The target was an SCP2 sterol-binding domain-containing protein from Sporolactobacillaceae.

Target sequence: MLRERSEHFIDALSQKPSLTPLYKNRRFTVEIQDGYERVWIELADGKCRLLDTEPLEVDITVSGDAQMIETLMDGRERMLLMDEEGRLEVDGTLRNLLALESLFVLTGDEADSWHHRA

Starting minibinder sequence: MSAAFRRILSIARLLLYAAEPAGSEGEKEKIKKKLKKFVKLIKKAKLSPEERKVADFIADLADEYMDALDDNEEDADDALDMLIEIVEAFLNQ

Structure prediction before any mutation:
Amino acid sequence: MLRERSEHFIDALSQKPSLTPLYKNRRFTVEIQDGYERVWIELADGKCRLLDTEPLEVDITVSGDAQMIETLMDGRERMLLMDEEGRLEVDGTLRNLLALESLFVLTGDEADSWHHRA
Amino acid sequence: MSAAFRRILSIARLLLYAAEPAGSEGEKEKIKKKLKKFVKLIKKAKLSPEERKVADFIADLADEYMDALDDNEEDADDALDMLIEIVEAFLNQ
Repeated sequence: MLRERSEHFIDALSQKPSLTPLYKNRRFTVEIQDGYERVWIELADGKCRLLDTEPLEVDITVSGDAQMIETLMDGRERMLLMDEEGRLEVDGTLRNLLALESLFVLTGDEADSWHHRA
Repeated sequence: MSAAFRRILSIARLLLYAAEPAGSEGEKEKIKKKLKKFVKLIKKAKLSPEERKVADFIADLADEYMDALDDNEEDADDALDMLIEIVEAFLNQ
């Protein structure tokens, strides 16, 4: 579930080359955990990929229950608001968190985005 | 890119670069007033679904920048930098 959702995010991002400048000049690794699985995503040199093994260091950690992680990765709500509300536990520099948040929100599936929740 | 969306990004770029050197309380208040009007302009614009998503995120982040100006200058600087990066990314594609 989390691994498949991470692959979906990476694919969605690859189909939006207009977003590449938001991470092209950045290098950071994200650990995401939903209580069942743990994944690592690397954004580096204009590429986003799923890591096969735990990296030595991570720049961002995100943890929450499976529903909250799904909401986040579908881009339905802003990561930093979810963290403020206690629905996620997020750690990282604000600059890296804002970059990651923008990628989740801006790749969100139109069918699943919250502007369609009416 | 629609003409409405390009205008939004162009206005954003002007305001965000004007905000970058603002240091005094008076300068910050002037920028906040302009950004509040800009957020309202975004909300009224007719945009495609994809453009709407980007514009609304810009508006949300602008609100967050304005709040941070009162509370935490480091957070405000980070929000401003991210806003500039997003706006430039879409203007230069």

Binding was never measured, and every structure and outcome described here came from computational prediction.

## Round 1: position 89

The predicted takeaway for p.Ala89Arg was that binding deteriorated sharply. Ala89, on the binder's fourth helix, had rested against the target's Pro21. With arginine there, the binder could not be placed reliably on the target. A long, charged side chain may have been too much for a spot previously filled by a methyl group.

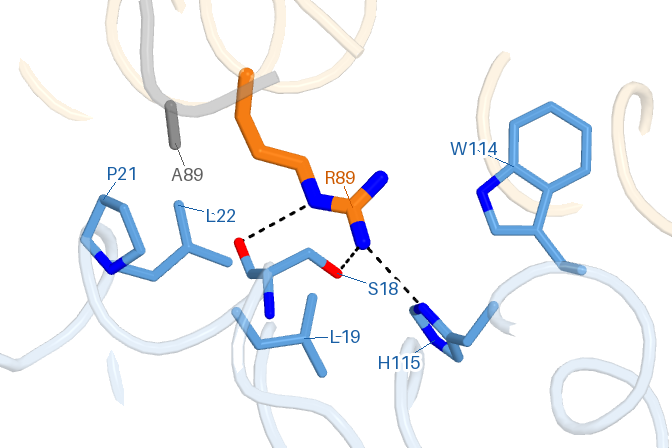
The site of p.Ala89Arg near Ser18, Leu19, Pro21 and Leu22, with the old side chain in gray, the new one in orange and target residues in blue. These views use one predicted model apiece and draw its polar contacts as dashes; the description keeps to bonds found in a majority of the models.

## Round 2: position 78

Predicted engagement of the target by the p.Asp78Phe variant waned. On helix 4, the phenylalanine lay against the target's Leu94, as the aspartate had. Elsewhere, the binder's Ala89 gained contact with target Leu22, while its Phe57 and Asp75 lost target Glu101 and Leu94, respectively. An aromatic ring might seem a natural partner for leucine, but it apparently unsettled other packing.

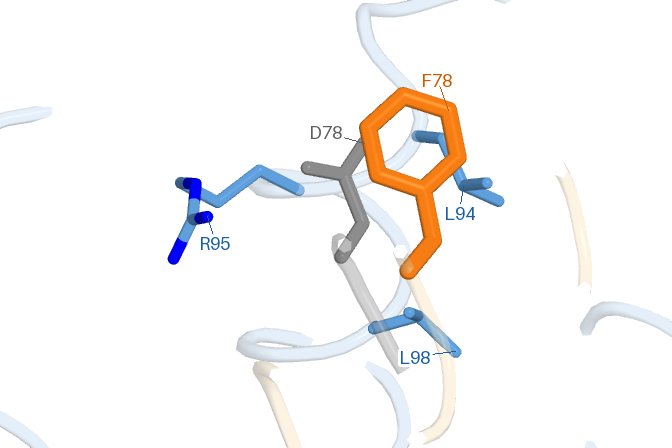
Close-up of p.Asp78Phe with the target's Leu94, Arg95 and Leu98.

## Round 3: position 86

With p.Ile86Gln, affinity for the target was expected to fall steeply. Ile86, on helix 4, had packed against the target's Leu22, and the variant had no dependable bound arrangement. A polar amide was probably a poor replacement in this hydrophobic contact, since burying it without hydrogen-bond partners is costly.

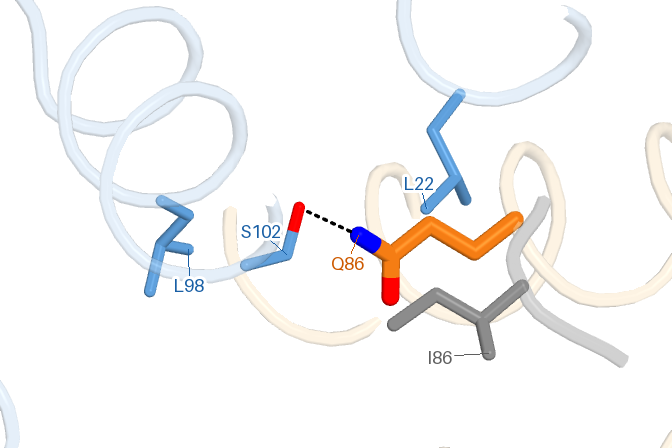
Close-up of p.Ile86Gln with the target's Leu22, Leu98 and Ser102.

## Round 4: position 61

Placed in the incumbent, p.Leu61Tyr shifted modelled binding very unfavorably. Leu61, on the binder's third helix, had only grazed the target's Arg78 and Leu98, yet the tyrosine variant could not be positioned with confidence. Such light contact did not explain the size of the loss, though leucine's shape may have mattered for seating the helix.

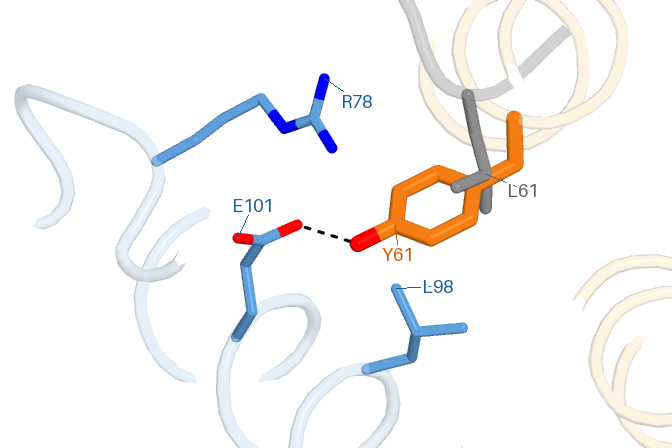
Close-up of p.Leu61Tyr with the target's Arg78, Leu98 and Glu101.

## Round 5: position 53

For p.Lys53Tyr, the upshot was poorer predicted binding. Lys53, on helix 3, had hydrogen-bonded to the backbone of the target's Gly108, despite lying near the similarly charged target Lys16. Tyrosine instead bonded to the backbone of target Glu110 and leaned on Ala111, while the binder's Leu61 settled against target Leu98. Lysine's flexible reach to the backbone was apparently worth more than relief from charge repulsion.

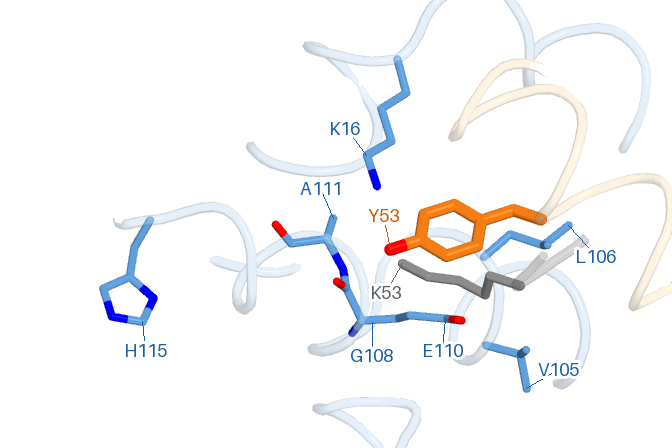
Close-up of p.Lys53Tyr with the target's Lys16, Gly108, Glu110 and Ala111.

## Round 6: position 60

The p.Asp60Lys variant's computed engagement of the target dropped markedly. Asp60, on helix 3, had been just within reach of the target's Arg78. No trustworthy complex emerged after the charge reversal, plausibly because it brought a positive side chain up to a positive one.

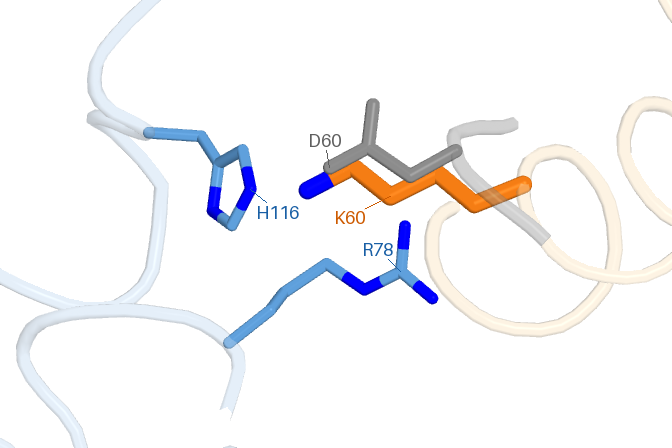
Close-up of p.Asp60Lys with the target's Arg78 and His116.

## Round 7: positions 61, 82 and 90

When p.Leu61Tyr, p.Met82His and p.Phe90Asp were combined, predicted affinity decreased greatly. The binder's Leu61 had brushed target Arg78 and Leu98. On helix 4, Met82 had covered target Leu98 and Ala99, and Phe90 had lain on target Ser18 and Leu19. The variant's placement was uncertain. Making these hydrophobic positions more polar could have hurt, but p.Leu61Tyr had caused a large loss by itself, so the other substitutions could not be judged.

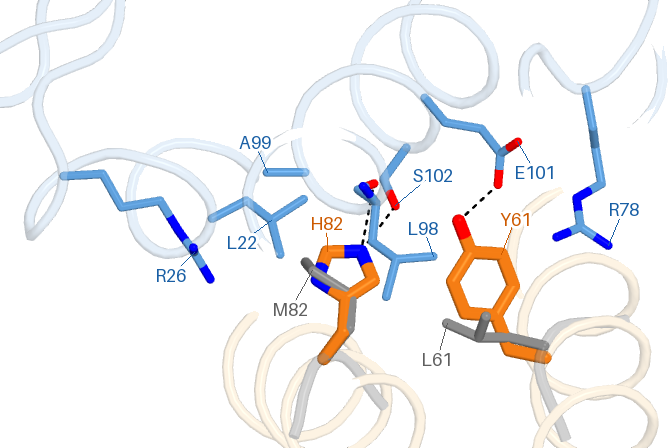
Close-up of p.Met82His and p.Leu61Tyr with the target's Arg78, Leu98, Ala99 and Ser102.

## Round 8: position 50

Introducing p.Glu50Met into the incumbent moved predicted binding in an unfavorable direction. Glu50, on helix 3, had formed a salt bridge with the target's Lys16, whereas methionine merely lay against it. The binder's Leu61 and Asp78 picked up target Leu98 and Arg95, respectively, but its Phe57 lost target Leu106. The added packing seemingly did not make up for the lost charge pair and aromatic contact.

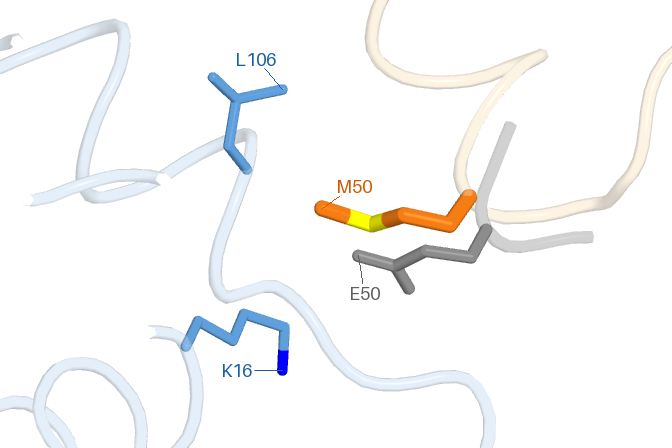
Close-up of p.Glu50Met with the target's Lys16 and Leu106.

## Round 9: positions 79, 89 and 90

The takeaway for p.Ala79Lys, p.Ala89Gly and p.Phe90Tyr together was that predicted binding held about steady. All lay on helix 4. Lys79 skimmed the target's Leu98, as alanine had, and Gly89 only grazed target Pro21 and Lys24. Tyr90 kept target Ser18, added a hydrogen bond to its backbone and exchanged Leu19 for Pro21. Meanwhile, the binder's Asp78 gained target Arg95 and its Phe57 lost target Glu101. Gains and losses may have cancelled, and the starting design remained the incumbent.

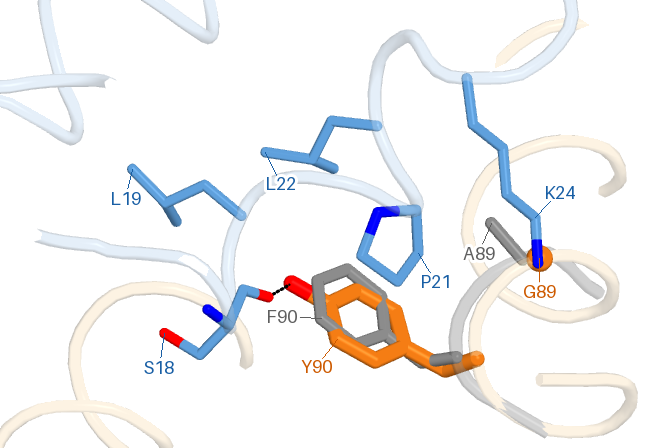
Close-up of p.Phe90Tyr and p.Ala89Gly with the target's Ser18, Leu19, Pro21 and Lys24, the old binder superimposed on the new pose.

## Round 10: positions 60, 89 and 93

The variant carrying p.Asp60Asn, p.Ala89Ser and p.Gln93Asn was predicted to engage the target less well. The binder shifted on the target, and Asn60 packed against target Trp114 where aspartate had grazed target Arg78. Ser89 stayed on target Pro21. In the binder's terminal loop, Gln93 had rested on target Ser18, but the shorter asparagine only brushed Pro21. The binder's Leu61 also gained target Leu98, and its Phe57 lost target Glu101. No individual substitution could be assigned the decline.

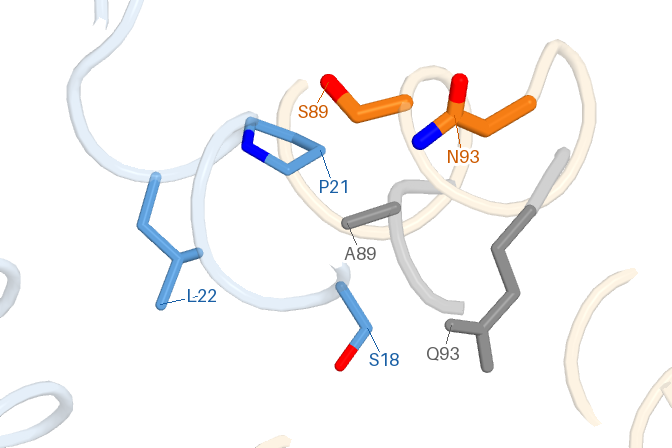
Close-up of p.Ala89Ser and p.Gln93Asn with the target's Ser18, Pro21 and Leu22.

## Round 11: position 61

In the case of p.Leu61Glu, a large decrease in affinity was predicted. Glutamate might have paired with the target's Arg78, which leucine had lightly touched along with Leu98, but no reliable binding geometry appeared. Taken with the tyrosine result, this suggested that the position needed a moderately sized nonpolar side chain, perhaps partly to support the binder's own fold.

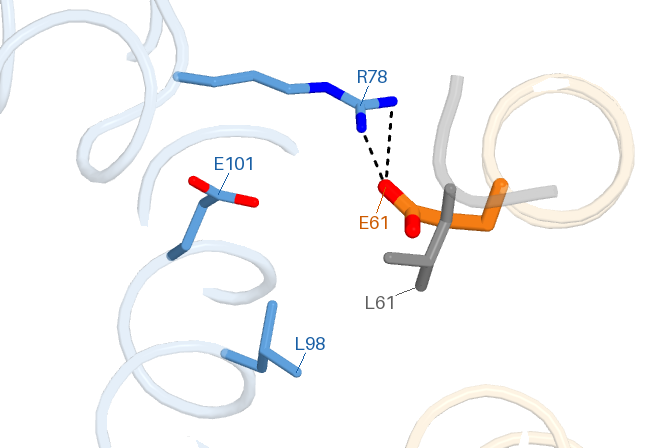
Close-up of p.Leu61Glu with the target's Arg78, Leu98 and Glu101.

## Round 12: position 50

In the incumbent, p.Glu50Leu had an unfavorable effect on modelled binding. The salt bridge to the target's Lys16 gave way to glancing contacts with target Lys16, Ser18 and Leu106. As with methionine, a nonpolar side chain seemed to offer little at this polar edge of the site.

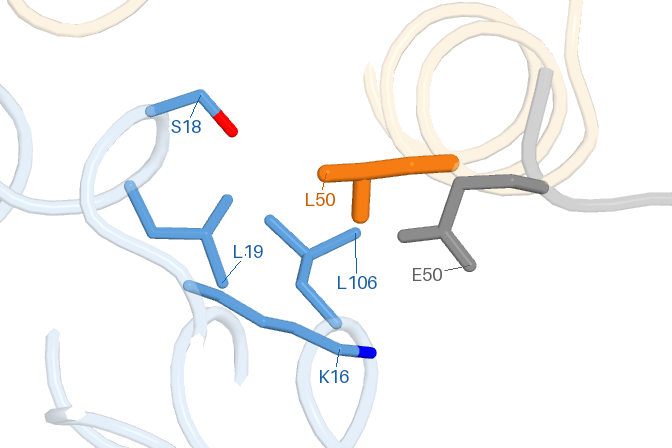
Close-up of p.Glu50Leu with the target's Lys16, Ser18 and Leu106.

## Round 13: position 63

The result for p.Asp63Phe was that predicted binding improved greatly. Neither side chain at this helix 3 position held a consistent contact with the target. Farther along the helix, the binder's Lys53 exchanged its hydrogen bond to the backbone of target Gly108 for bonds to the backbones of Gly75 and Val105, and packed against target Trp114. The benefit may therefore have been indirect, though the contacts did not reveal how it arose. This variant became the incumbent.

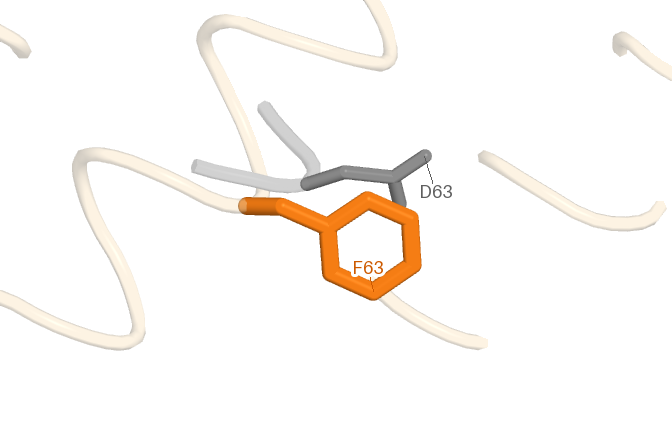
Close-up of p.Asp63Phe, with no target residue near enough to be drawn.

## Round 14: position 89

Modelled engagement by the p.Ala89Asn variant weakened severely. In the new incumbent, Ala89 only skimmed the target's Ser18. Asparagine hydrogen-bonded to that residue's backbone and pressed against target Pro21 and Leu22, but the binder's Ile86 lost target Leu106. Like arginine, it may have been too bulky to let helix 4 lie close, so extra local contacts did not mean a better interface.

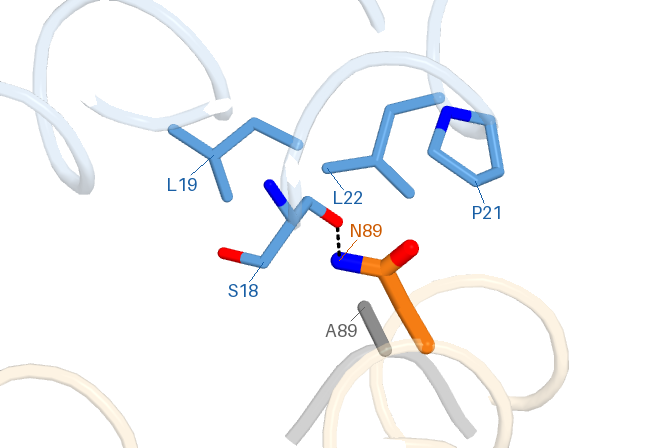
Close-up of p.Ala89Asn with the target's Ser18, Pro21 and Leu22.

## Round 15: position 57

With p.Phe57Tyr, affinity for the target was expected to increase. Phe57, on helix 3, had nestled among the target's Arg78, Glu101, Ser102 and Val105. Tyrosine preserved that packing, reached target Trp114 and formed hydrogen bonds to Glu101 and the backbone of Ser102. The hydroxyl probably suited this partly polar pocket because it found partners without sacrificing the ring's fit. The substitution joined p.Asp63Phe in the incumbent.

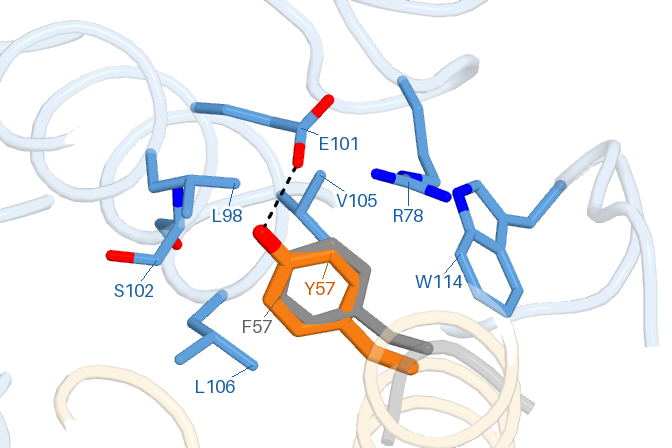
Close-up of p.Phe57Tyr with the target's Arg78, Glu101, Ser102, Val105 and Trp114.

## Round 16: position 93

Added to the incumbent, p.Gln93Glu left predicted binding roughly where it was. The binder's last residue still lay against the target's Ser18 but no longer hydrogen-bonded to it. That bond apparently contributed little, as is common at a flexible chain end, and Gln93 was retained.

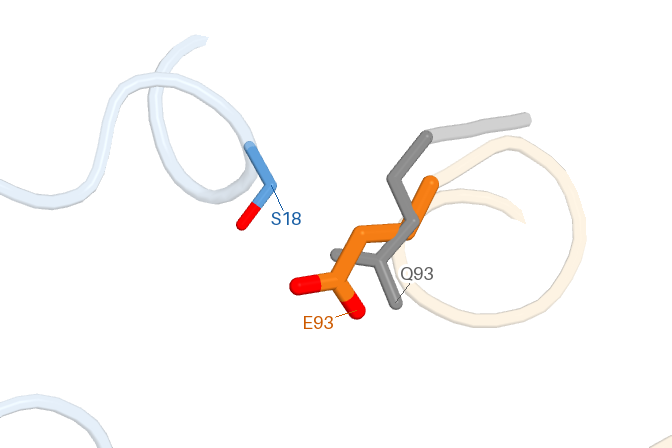
Close-up of p.Gln93Glu with the target's Ser18.

## Round 17: positions 50, 79 and 82

For p.Glu50Lys, p.Ala79Ile and p.Met82Gln together, the takeaway was better predicted binding. By then the binder's Glu50 made only marginal contact with target Lys16, so there was no salt bridge to lose, although lysine put like charges close together. Ile79, like alanine, just reached target Leu98. Gln82 gave up methionine's contact with target Ala99, kept Leu98 and hydrogen-bonded to target Arg95 and Ser102.

Elsewhere, the binder's Lys53 regained its bond to the backbone of target Gly108, its Tyr57 bonded to the side chain of target Ser102, and its Glu64 formed a salt bridge with target Arg117. Binder Ile86 lost target Leu22. The richer polar network may have explained the gain, but no substitution was tested alone. All three were carried forward.

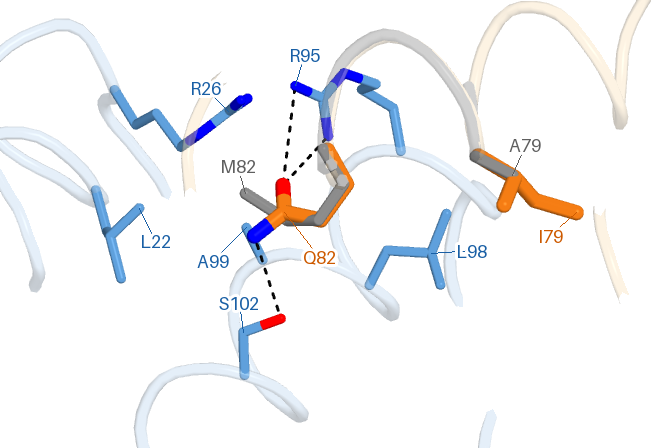
Close-up of p.Met82Gln and p.Ala79Ile with the target's Arg95, Leu98, Ala99 and Ser102.

## The final design

The best design overall carried p.Glu50Lys, p.Phe57Tyr, p.Asp63Phe, p.Ala79Ile and p.Met82Gln. It was predicted to bind far better than the starting design, and its interface was modelled with confidence.

Final sequence: MSAAFRRILSIARLLLYAAEPAGSEGEKEKIKKKLKKFVKLIKKAKLSPKERKVADYIADLAFEYMDALDDNEEDADDILDQLIEIVEAFLNQ

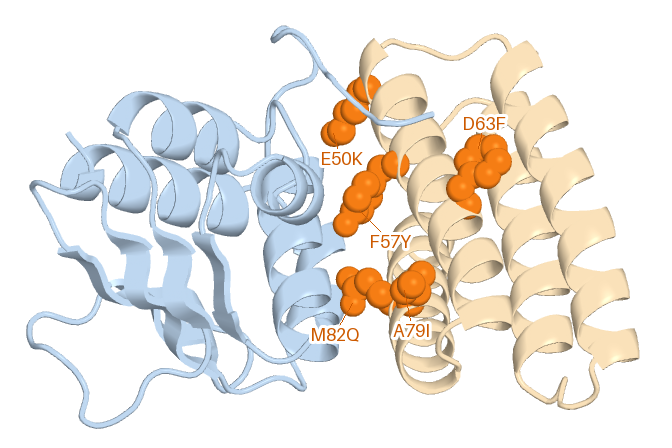
The whole final complex, with the target in pale blue, the binder in pale orange and side chains that differ from the start as orange spheres.

## What the predictions favored

On binder helix 3, the predictions favored tyrosine at 57, packing and hydrogen-bonding around the target's Glu101 and Ser102, and lysine at 53, reaching the target's backbone carbonyls. The acidic Asp60 and Glu64 suited target Arg78, with Glu64 also pairing with target Arg117. Leucine was preferred at 61 despite its light contact. Phenylalanine at 63 brought the largest predicted gain, although its contact with target Ala118 appeared only later.

On helix 4, the favored design set hydrophobic Ile86 and Phe90 against the target's Leu106, with Phe90 also on Leu19, and kept a small residue at 89 beside target Leu22. Binder Asp75 and Asp78 rested on target Leu94, and binder Glu85 paired with target Arg26 and Arg95. Glutamine at 82 fitted the polar surroundings of target Leu98, but like Lys50 and Ile79, it was supported only in combination.

The predictions argued against enlarging binder position 89 to asparagine or arginine, placing glutamine at 86 or lysine at 60, and replacing Leu61 with tyrosine or glutamate. Less strongly, they disfavored nonpolar residues at 50 and aromatic rings at 53 and 78.